# Side-chain swaps in an antibody Fv directed at SD31

A surface made largely of loops poses a mixed chemical problem: a binder must pair with exposed backbone and polar side chains while covering the nonpolar groups between them. The site examined here, on the Arabidopsis thaliana G-type lectin S-receptor-like serine/threonine-protein kinase SD3-1 (SD31), combined such loops with an aromatic patch. All structures and binding outcomes below were computed rather than measured.

Target: EIQLGSKLVVGENTLWVSNNGDFALGFFNPPGLLNRFSIGIWFNSNSIPYDQRKVVWVAGAGVVVSDNSSYFELTRNGELVLFDSLLGVPVWNSKTNRFSVSSALLRDDGNLVLLKDREEIVWQSFG

Starting Fv: VH: QVQLQESGPGLVKPSQTLSLTCSFSGGSISSGGYYVGWIRQPSGKGLEWLAYIYYSGSTYYNPSLKSRLTISKDTSKNQVSLKITSVTAADTAVYFCARVRYDWFSGYSSMDVWGQGTLVTVSS VL: DIQMTQSTSSLSASVGDRVTITCRASQDISNYLSWYQQKPGKAVKLLIYDASNLETGVPSRFSGSGSGTDYTLTISSLQQEDFATYFCQQYDNLPLTFGQGTKLEIK

Predicted structure:
Amino acid sequence: EIQLGSKLVVGENTLWVSNNGDFALGFFNPPGLLNRFSIGIWFNSNSIPYDQRKVVWVAGAGVVVSDNSSYFELTRNGELVLFDSLLGVPVWNSKTNRFSVSSALLRDDGNLVLLKDREEIVWQSFG
Amino acid sequence: QVQLQESGPGLVKPSQTLSLTCSFSGGSISSGGYYVGWIRQPSGKGLEWLAYIYYSGSTYYNPSLKSRLTISKDTSKNQVSLKITSVTAADTAVYFCARVRYDWFSGYSSMDVWGQGTLVTVSS
Amino acid sequence: DIQMTQSTSSLSASVGDRVTITCRASQDISNYLSWYQQKPGKAVKLLIYDASNLETGVPSRFSGSGSGTDYTLTISSLQQEDFATYFCQQYDNLPLTFGQGTKLEIK
């Protein structure tokens, strides 16, 4: 379960992983793009090289950020925010600051969900 | 341990198509984490990137030459090929192939293994 | 296109000298820069990646530094085998572009 204030940063190689380990959410460099990064969810199999794994969702339909310490955060106001630190602006957010989000969960089916009271789904990636 | 070797015709007449082959040993062109690229160096001049190809088949070309270039791979022969159409004397150069490093997370892209190069002269 | 400029085309030095080779990009390339060594008849060798990271197997007398548009390769104590041509290459954006090279010659 992902707590408010949790953050992923380009270059730190940290991931949000589903409970059974089958899915991971993290930054990746889309092949063919230099110095540009997206947030995606993919099948998390150690037997398959990363660039061959199936990406099932990309934030903002594939918007990208630079390497300059850009980040993806579940804010304390309950928003998912993809922030480009070089440009100093958010490039995407979930628009959930009024949904009383208490946490997020990457489910074992690969769906990223935002929860109210740790149980009610108020936003989901597979919308 | 990975080694690259270029092969080409040596001499090509103007207006013909130049065909080059890069052969891999000690590794596979089907491995993720790498592109294969072509770079050329005319005599006494700097290096010019031409193209690279990803293991999945995606191709990327220098825009200044894109209409004349085709990069392709033959996985069964462990080879990458480059064709340059309608050559002129300006295409006379040493041609290198190189392995281009790629990482899913960092996006890093350096040419960590090069061939020794093959000279191609375009002359009537 | 991002232009890479090595203002010095040739540099004379002696064994044991400290040598600095410079490279300037036409725009900020965020440390996406590599240094290569080229000797006649030999495969080009990667020395430094990400501006300052030493490639495995490269002697520690080589170092890279810089940021933004200005980058340097330093050889702290020149050895006989270091006489070669050195060039930088940016990979911040396509097309990939190289500096024109700096030839390091024996004085």

Binder residues carry H: or L: for the heavy or light chain, and target residues have no prefix. Numbering is sequential along each chain. Each variant was built on, and compared with, the best design so far, called the working design.

## CDR-H3 and the surrounding loops

The first variant was H:Tyr102→Gln + H:Trp104→Tyr + L:Asn93→Val. H:Tyr102 had hydrogen-bonded to the Asn29 backbone and lain against Pro31. H:Trp104 had nestled among Phe28, Trp42, Tyr50, Asp51 and Val55, and L:Asn93 had grazed Leu34. This variant was predicted to bind less tightly than the starting design and was dropped. No reliable pose emerged, although shrinking two well-engaged aromatics plausibly cost packing.

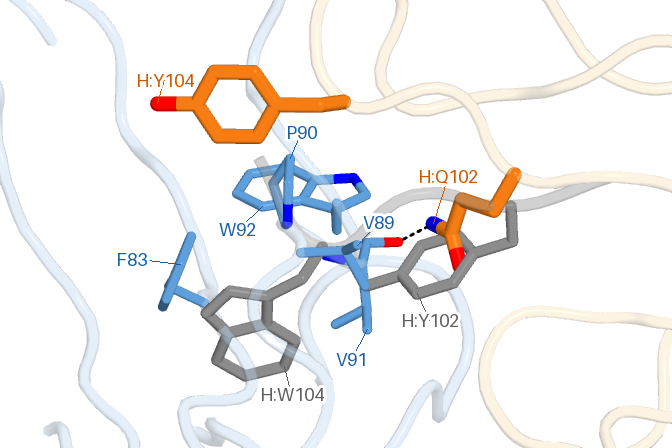
H:Trp104→Tyr and H:Tyr102→Gln, with the old binder overlaid on the new pose, old side chains gray, new ones orange, and target Phe83, Val89, Pro90, Val91 and Trp92 blue. Here and below, any dashes link polar atoms that lie close in one sampled model; only those that persist from model to model count as bonds in the text.

In H:Tyr52→His + H:Tyr60→Ser + H:Ser106→Arg + L:Asp28→Ser, only H:Tyr60 had been well engaged, bonding to the Pro31 backbone and covering Gly32. H:Tyr52 had brushed Leu34, H:Ser106 had brushed Phe37, and L:Asp28 had lacked a steady partner. Carrying these swaps, the binder was predicted to be far stronger and became the working design. H:Arg106 rested against Gly11, H:Ser60 skimmed Gly32, and the other two made no lasting contact. Arginine's reach may have helped, but no swap was isolated.

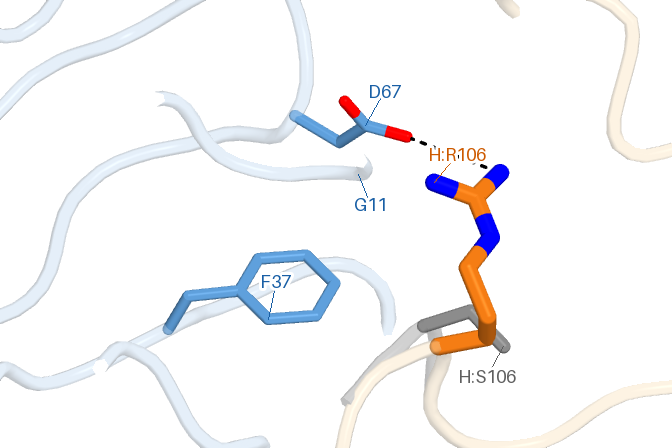
H:Ser106→Arg with target Gly11, Phe37 and Asp67.

H:Trp104→Phe + H:Arg106→Leu + L:Asp92→Asn altered the residues that had contacted the aromatic patch, Gly11 and Asn35, respectively. Here the swaps sharply lowered predicted binding and were discarded. The complex could not be modelled confidently, so the smaller ring and both lost charges remained possible causes.

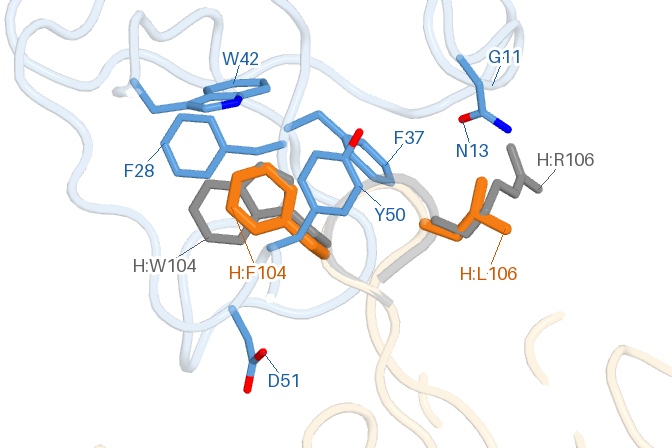
H:Trp104→Phe and H:Arg106→Leu with target Gly11, Phe28, Trp42 and Tyr50.

Next came H:Gly27→Phe + H:Ile29→Leu + H:Gly32→Arg + L:Leu94→Tyr. The first two positions had made no steady contact, H:Gly32 had grazed Asp51 and Gln52, and L:Leu94 had leaned on Leu34. The variant was predicted to bind slightly more tightly and was carried forward. H:Arg32 reached Pro49 while L:Tyr94 kept the Leu34 contact, perhaps burying a little more surface.

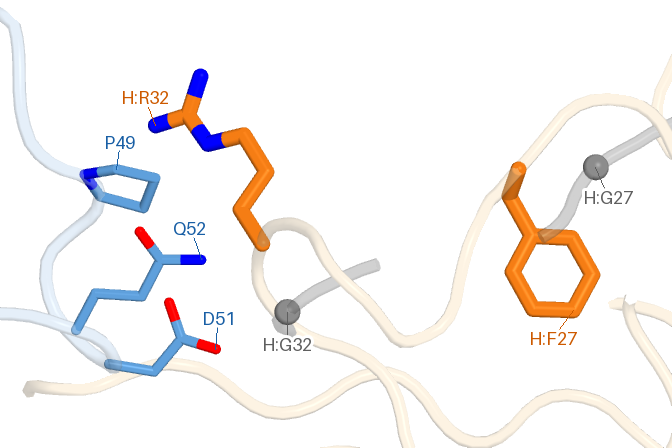
H:Gly32→Arg and H:Gly27→Phe with target Pro49, Asp51 and Gln52.

## The polar edges and the light chain

H:Ser31→Thr + L:Asn93→Asp replaced a serine at the fringe of Asp51 and Gln52 and an asparagine at the fringe of Leu34. With this pair, the binder was predicted to be weaker and was set aside. L:Asp93 formed a salt bridge with Arg36, and heavy-chain hydrogen bonds appeared. However, Asp67 lost a salt bridge to H:Arg106 and its contacts with L:Tyr32, which may have outweighed those gains.

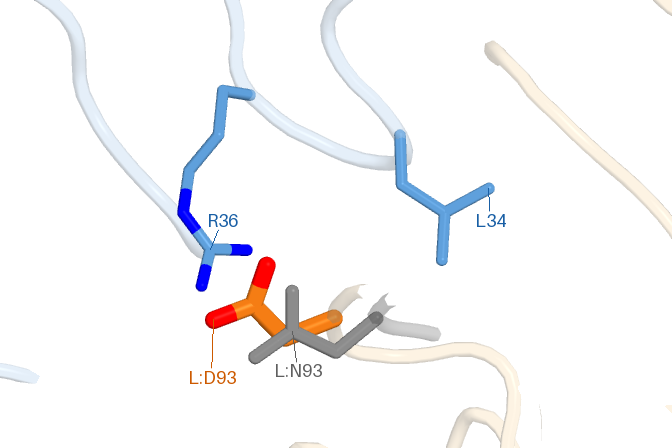
L:Asn93→Asp with target Leu34 and Arg36.

H:Ser60→Tyr + H:Ser109→Thr + H:Ser110→Ala changed three serines that had no steady target contact. These swaps probably lowered modelled binding and were not kept. The restored tyrosine only brushed Asp51, and L:Leu96 settled against Leu34. The same Asp67 contacts disappeared, suggesting an indirect cost.

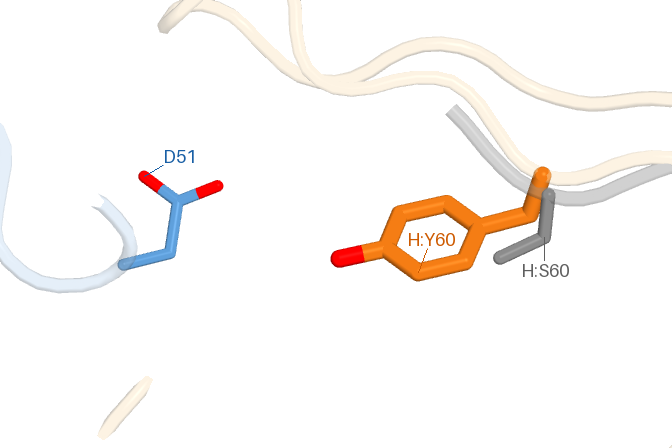
H:Ser60→Tyr with target Asp51, the old binder overlaid on the new pose.

In L:Asp50→Ala + L:Leu96→Phe, the aspartate had lacked a target partner and the leucine had just reached Leu34. The variant was predicted to bind far less tightly and was rejected. It gave no dependable pose, and the sparse original contacts did not explain the loss.

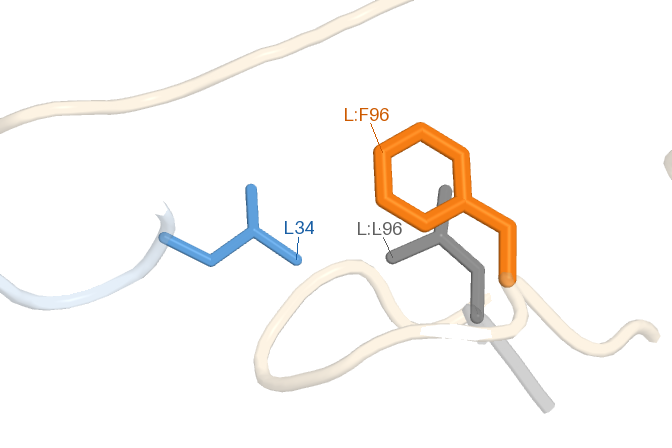
L:Leu96→Phe with target Leu34.

H:Ser31→Met + H:Tyr55→Leu + L:Tyr32→Gln involved both edges. H:Ser31 had skimmed Asp51 and Gln52, H:Tyr55 had bonded to the Asp51 backbone, and L:Tyr32 had covered Asn35 and Asp67. Carrying these swaps, the binder was computed to be weaker, and the working design stood. H:Met31 met Tyr50, and H:Leu55 met Gln52 without the backbone bond. L:Gln32 retained the Asn35 contact and a hydrogen bond to Asp67, but no longer packed against the latter. H:Trp104 and H:Phe105 both lost Tyr50, so reduced aromatic packing was a plausible cause.

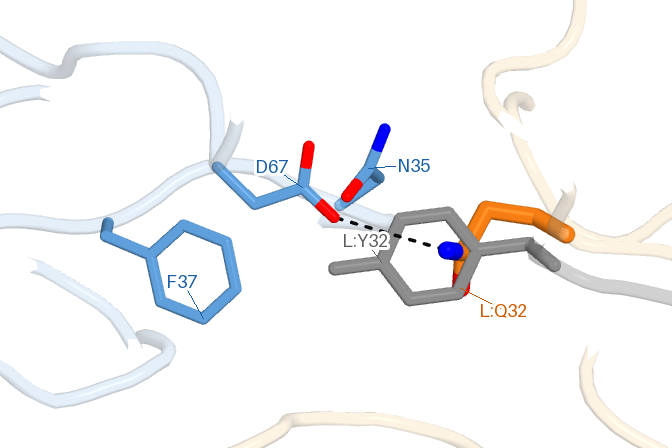
L:Tyr32→Gln with target Asn35, Phe37 and Asp67.

## The Pro31–Gly32 loop and the heavy-chain center

H:Ser31→Thr + H:Ser58→Ile + H:Ser109→Thr + H:Ser110→Ala replaced four serines, of which only H:Ser31 had even grazed the target, at Asp51 and Gln52. Here the swaps greatly raised predicted binding, and all four were adopted. H:Ile58 lay against Pro31, and L:Tyr94 gained packing and a backbone hydrogen bond at Gly32. H:Thr31 brushed Asp51, while the other two remained out of steady contact. The three swaps outside H:58 had appeared in unfavorable variants, making nonpolar contact between isoleucine and proline a likely but unproven explanation.

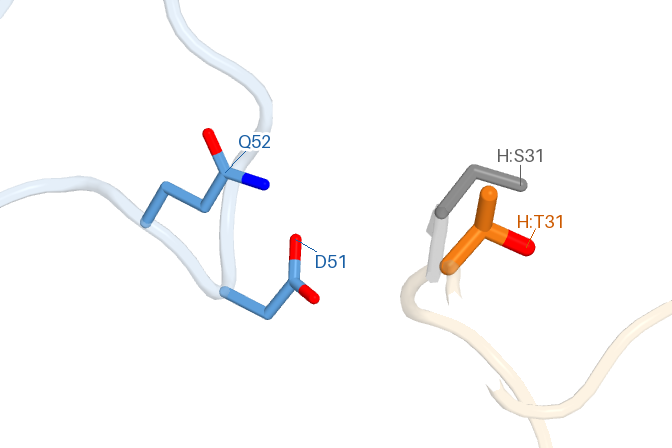
H:Ser31→Thr with target Asp51 and Gln52.

H:Ile58→Tyr then exchanged that Pro31 partner for an aromatic ring. Taken alone, the swap was predicted to loosen binding greatly, so isoleucine stayed. The tyrosine lay on Gly32, where L:Tyr94 lost both its contacts, suggesting that the ring crowded this loop.

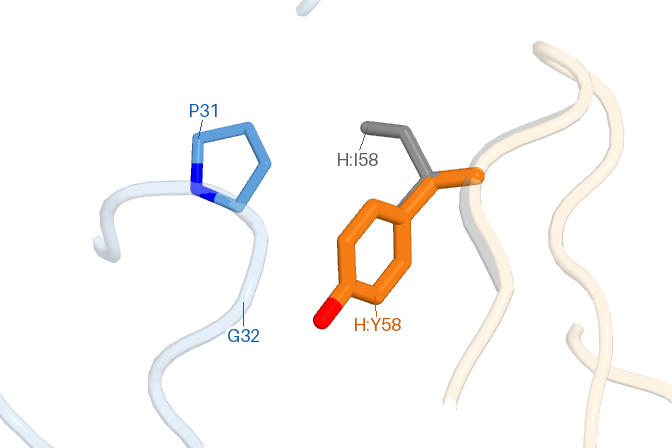
H:Ile58→Tyr with target Pro31 and Gly32, the old binder overlaid on the new pose.

H:Ser60→Asn lengthened a side chain that had only skimmed Gly32. With asparagine, the binder was predicted to be about as strong as before, and serine was retained. H:Asn60 packed against Gly32 and bonded to its backbone, a gain perhaps offset by stripping water from the amide.

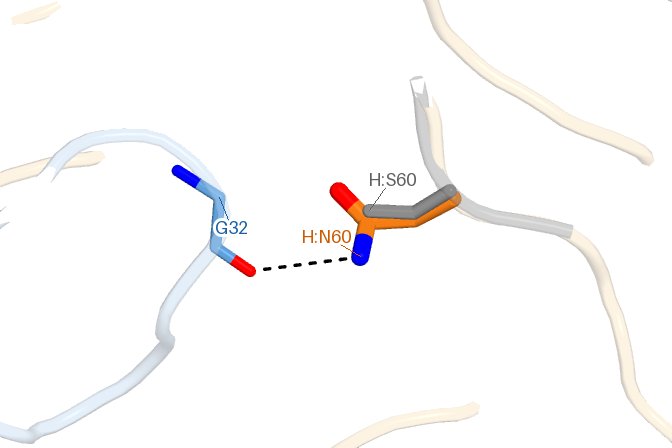
H:Ser60→Asn with target Gly32.

In H:Ile58→Tyr + H:Trp104→Phe + H:Phe105→Trp, the isoleucine had touched Pro31, and both aromatics had contacted Trp42 and Tyr50. Together the swaps sharply lowered predicted binding and were dropped. H:Phe104 kept the backbone bond to Asn29 but lost Val55, and H:Trp105 lost Trp42. H:Tyr58 did reach Pro31, yet L:Tyr94 again lost its Gly32 packing. Since H:Tyr58 alone had been costly, the effect of the other swaps remained unresolved.

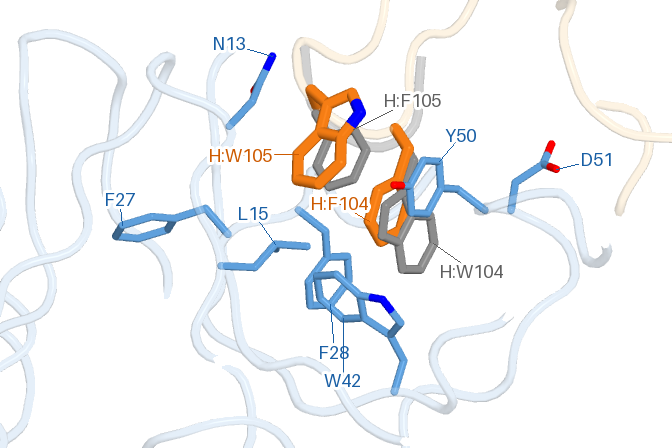
H:Trp104→Phe and H:Phe105→Trp with target Asn13, Leu15, Phe28, Trp42 and Tyr50.

H:Val100→Ile enlarged a residue with no steady target contact. This variant was expected to bind about as tightly as the working design and was not adopted. H:Ile100 likewise found no partner. New CDR-H1 hydrogen bonds to Asp51 and the Tyr50 backbone may have balanced lost CDR-H3 packing against Tyr50.

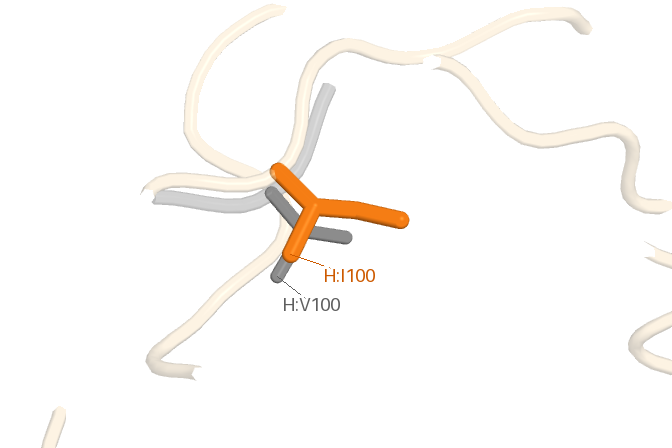
H:Val100→Ile, with no target residue near enough to draw.

H:His52→Tyr + H:Ile58→Tyr changed a histidine without steady contacts and the isoleucine beside Pro31. Carrying both, the binder was predicted to be far weaker and was rejected. H:Tyr52 found no partner, and H:Tyr58 lay on Gly32. Despite gains elsewhere, H:Tyr35 lost its Gly32 bond, and H:Tyr54 and H:Tyr102 lost Pro31, again consistent with crowding.

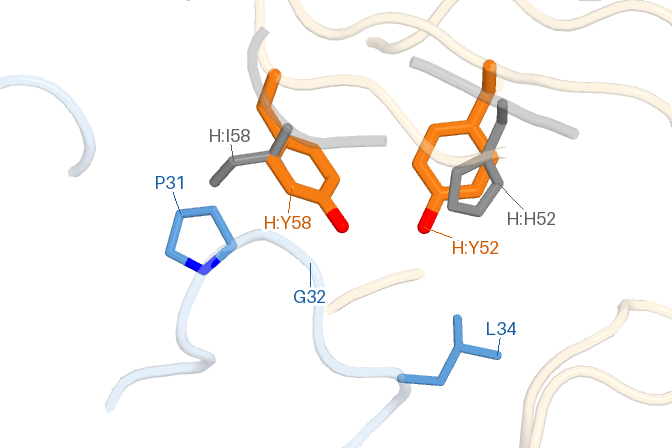
H:Ile58→Tyr and H:His52→Tyr with target Pro31, Gly32 and Leu34.

## The whole interface

The best design combined the three adopted sets of swaps. Its interface was modelled confidently, and it was predicted to bind far better than the starting Fv.

Final Fv: VH: QVQLQESGPGLVKPSQTLSLTCSFSGFSLSTRGYYVGWIRQPSGKGLEWLAHIYYSGITSYNPSLKSRLTISKDTSKNQVSLKITSVTAADTAVYFCARVRYDWFRGYTAMDVWGQGTLVTVSS VL: DIQMTQSTSSLSASVGDRVTITCRASQSISNYLSWYQQKPGKAVKLLIYDASNLETGVPSRFSGSGSGTDYTLTISSLQQEDFATYFCQQYDNYPLTFGQGTKLEIK

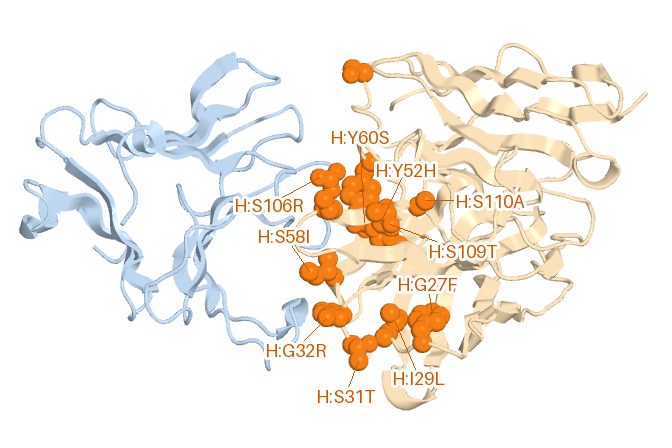
The final complex, with the target pale blue, the binder pale orange and side chains that differ from the start as orange spheres.

The predictions favored an aromatic CDR-H3, with H:Trp104 and H:Phe105 covering the patch around Trp42 and Tyr50, and H:Tyr102 bonding to the Asn29 backbone. At the Pro31–Gly32 loop, they favored aliphatic H:Ile58 alongside H:Tyr54 on the proline, with H:Tyr35 and L:Tyr94 bonding to the glycine backbone. L:Tyr32 and L:Asp92 supplied polar partners for the Asn35 and Asp67 edge. Arginines at H:32 and H:106 belonged to favorable sets but were never tested singly.

The clearest thing to avoid was tyrosine at H:58. Variants that shrank the central aromatics or shed Asp67 contacts were also disfavored, though always with several swaps present. An added hydrogen bond or salt bridge did not ensure better predicted binding, particularly when established contacts were lost in exchange.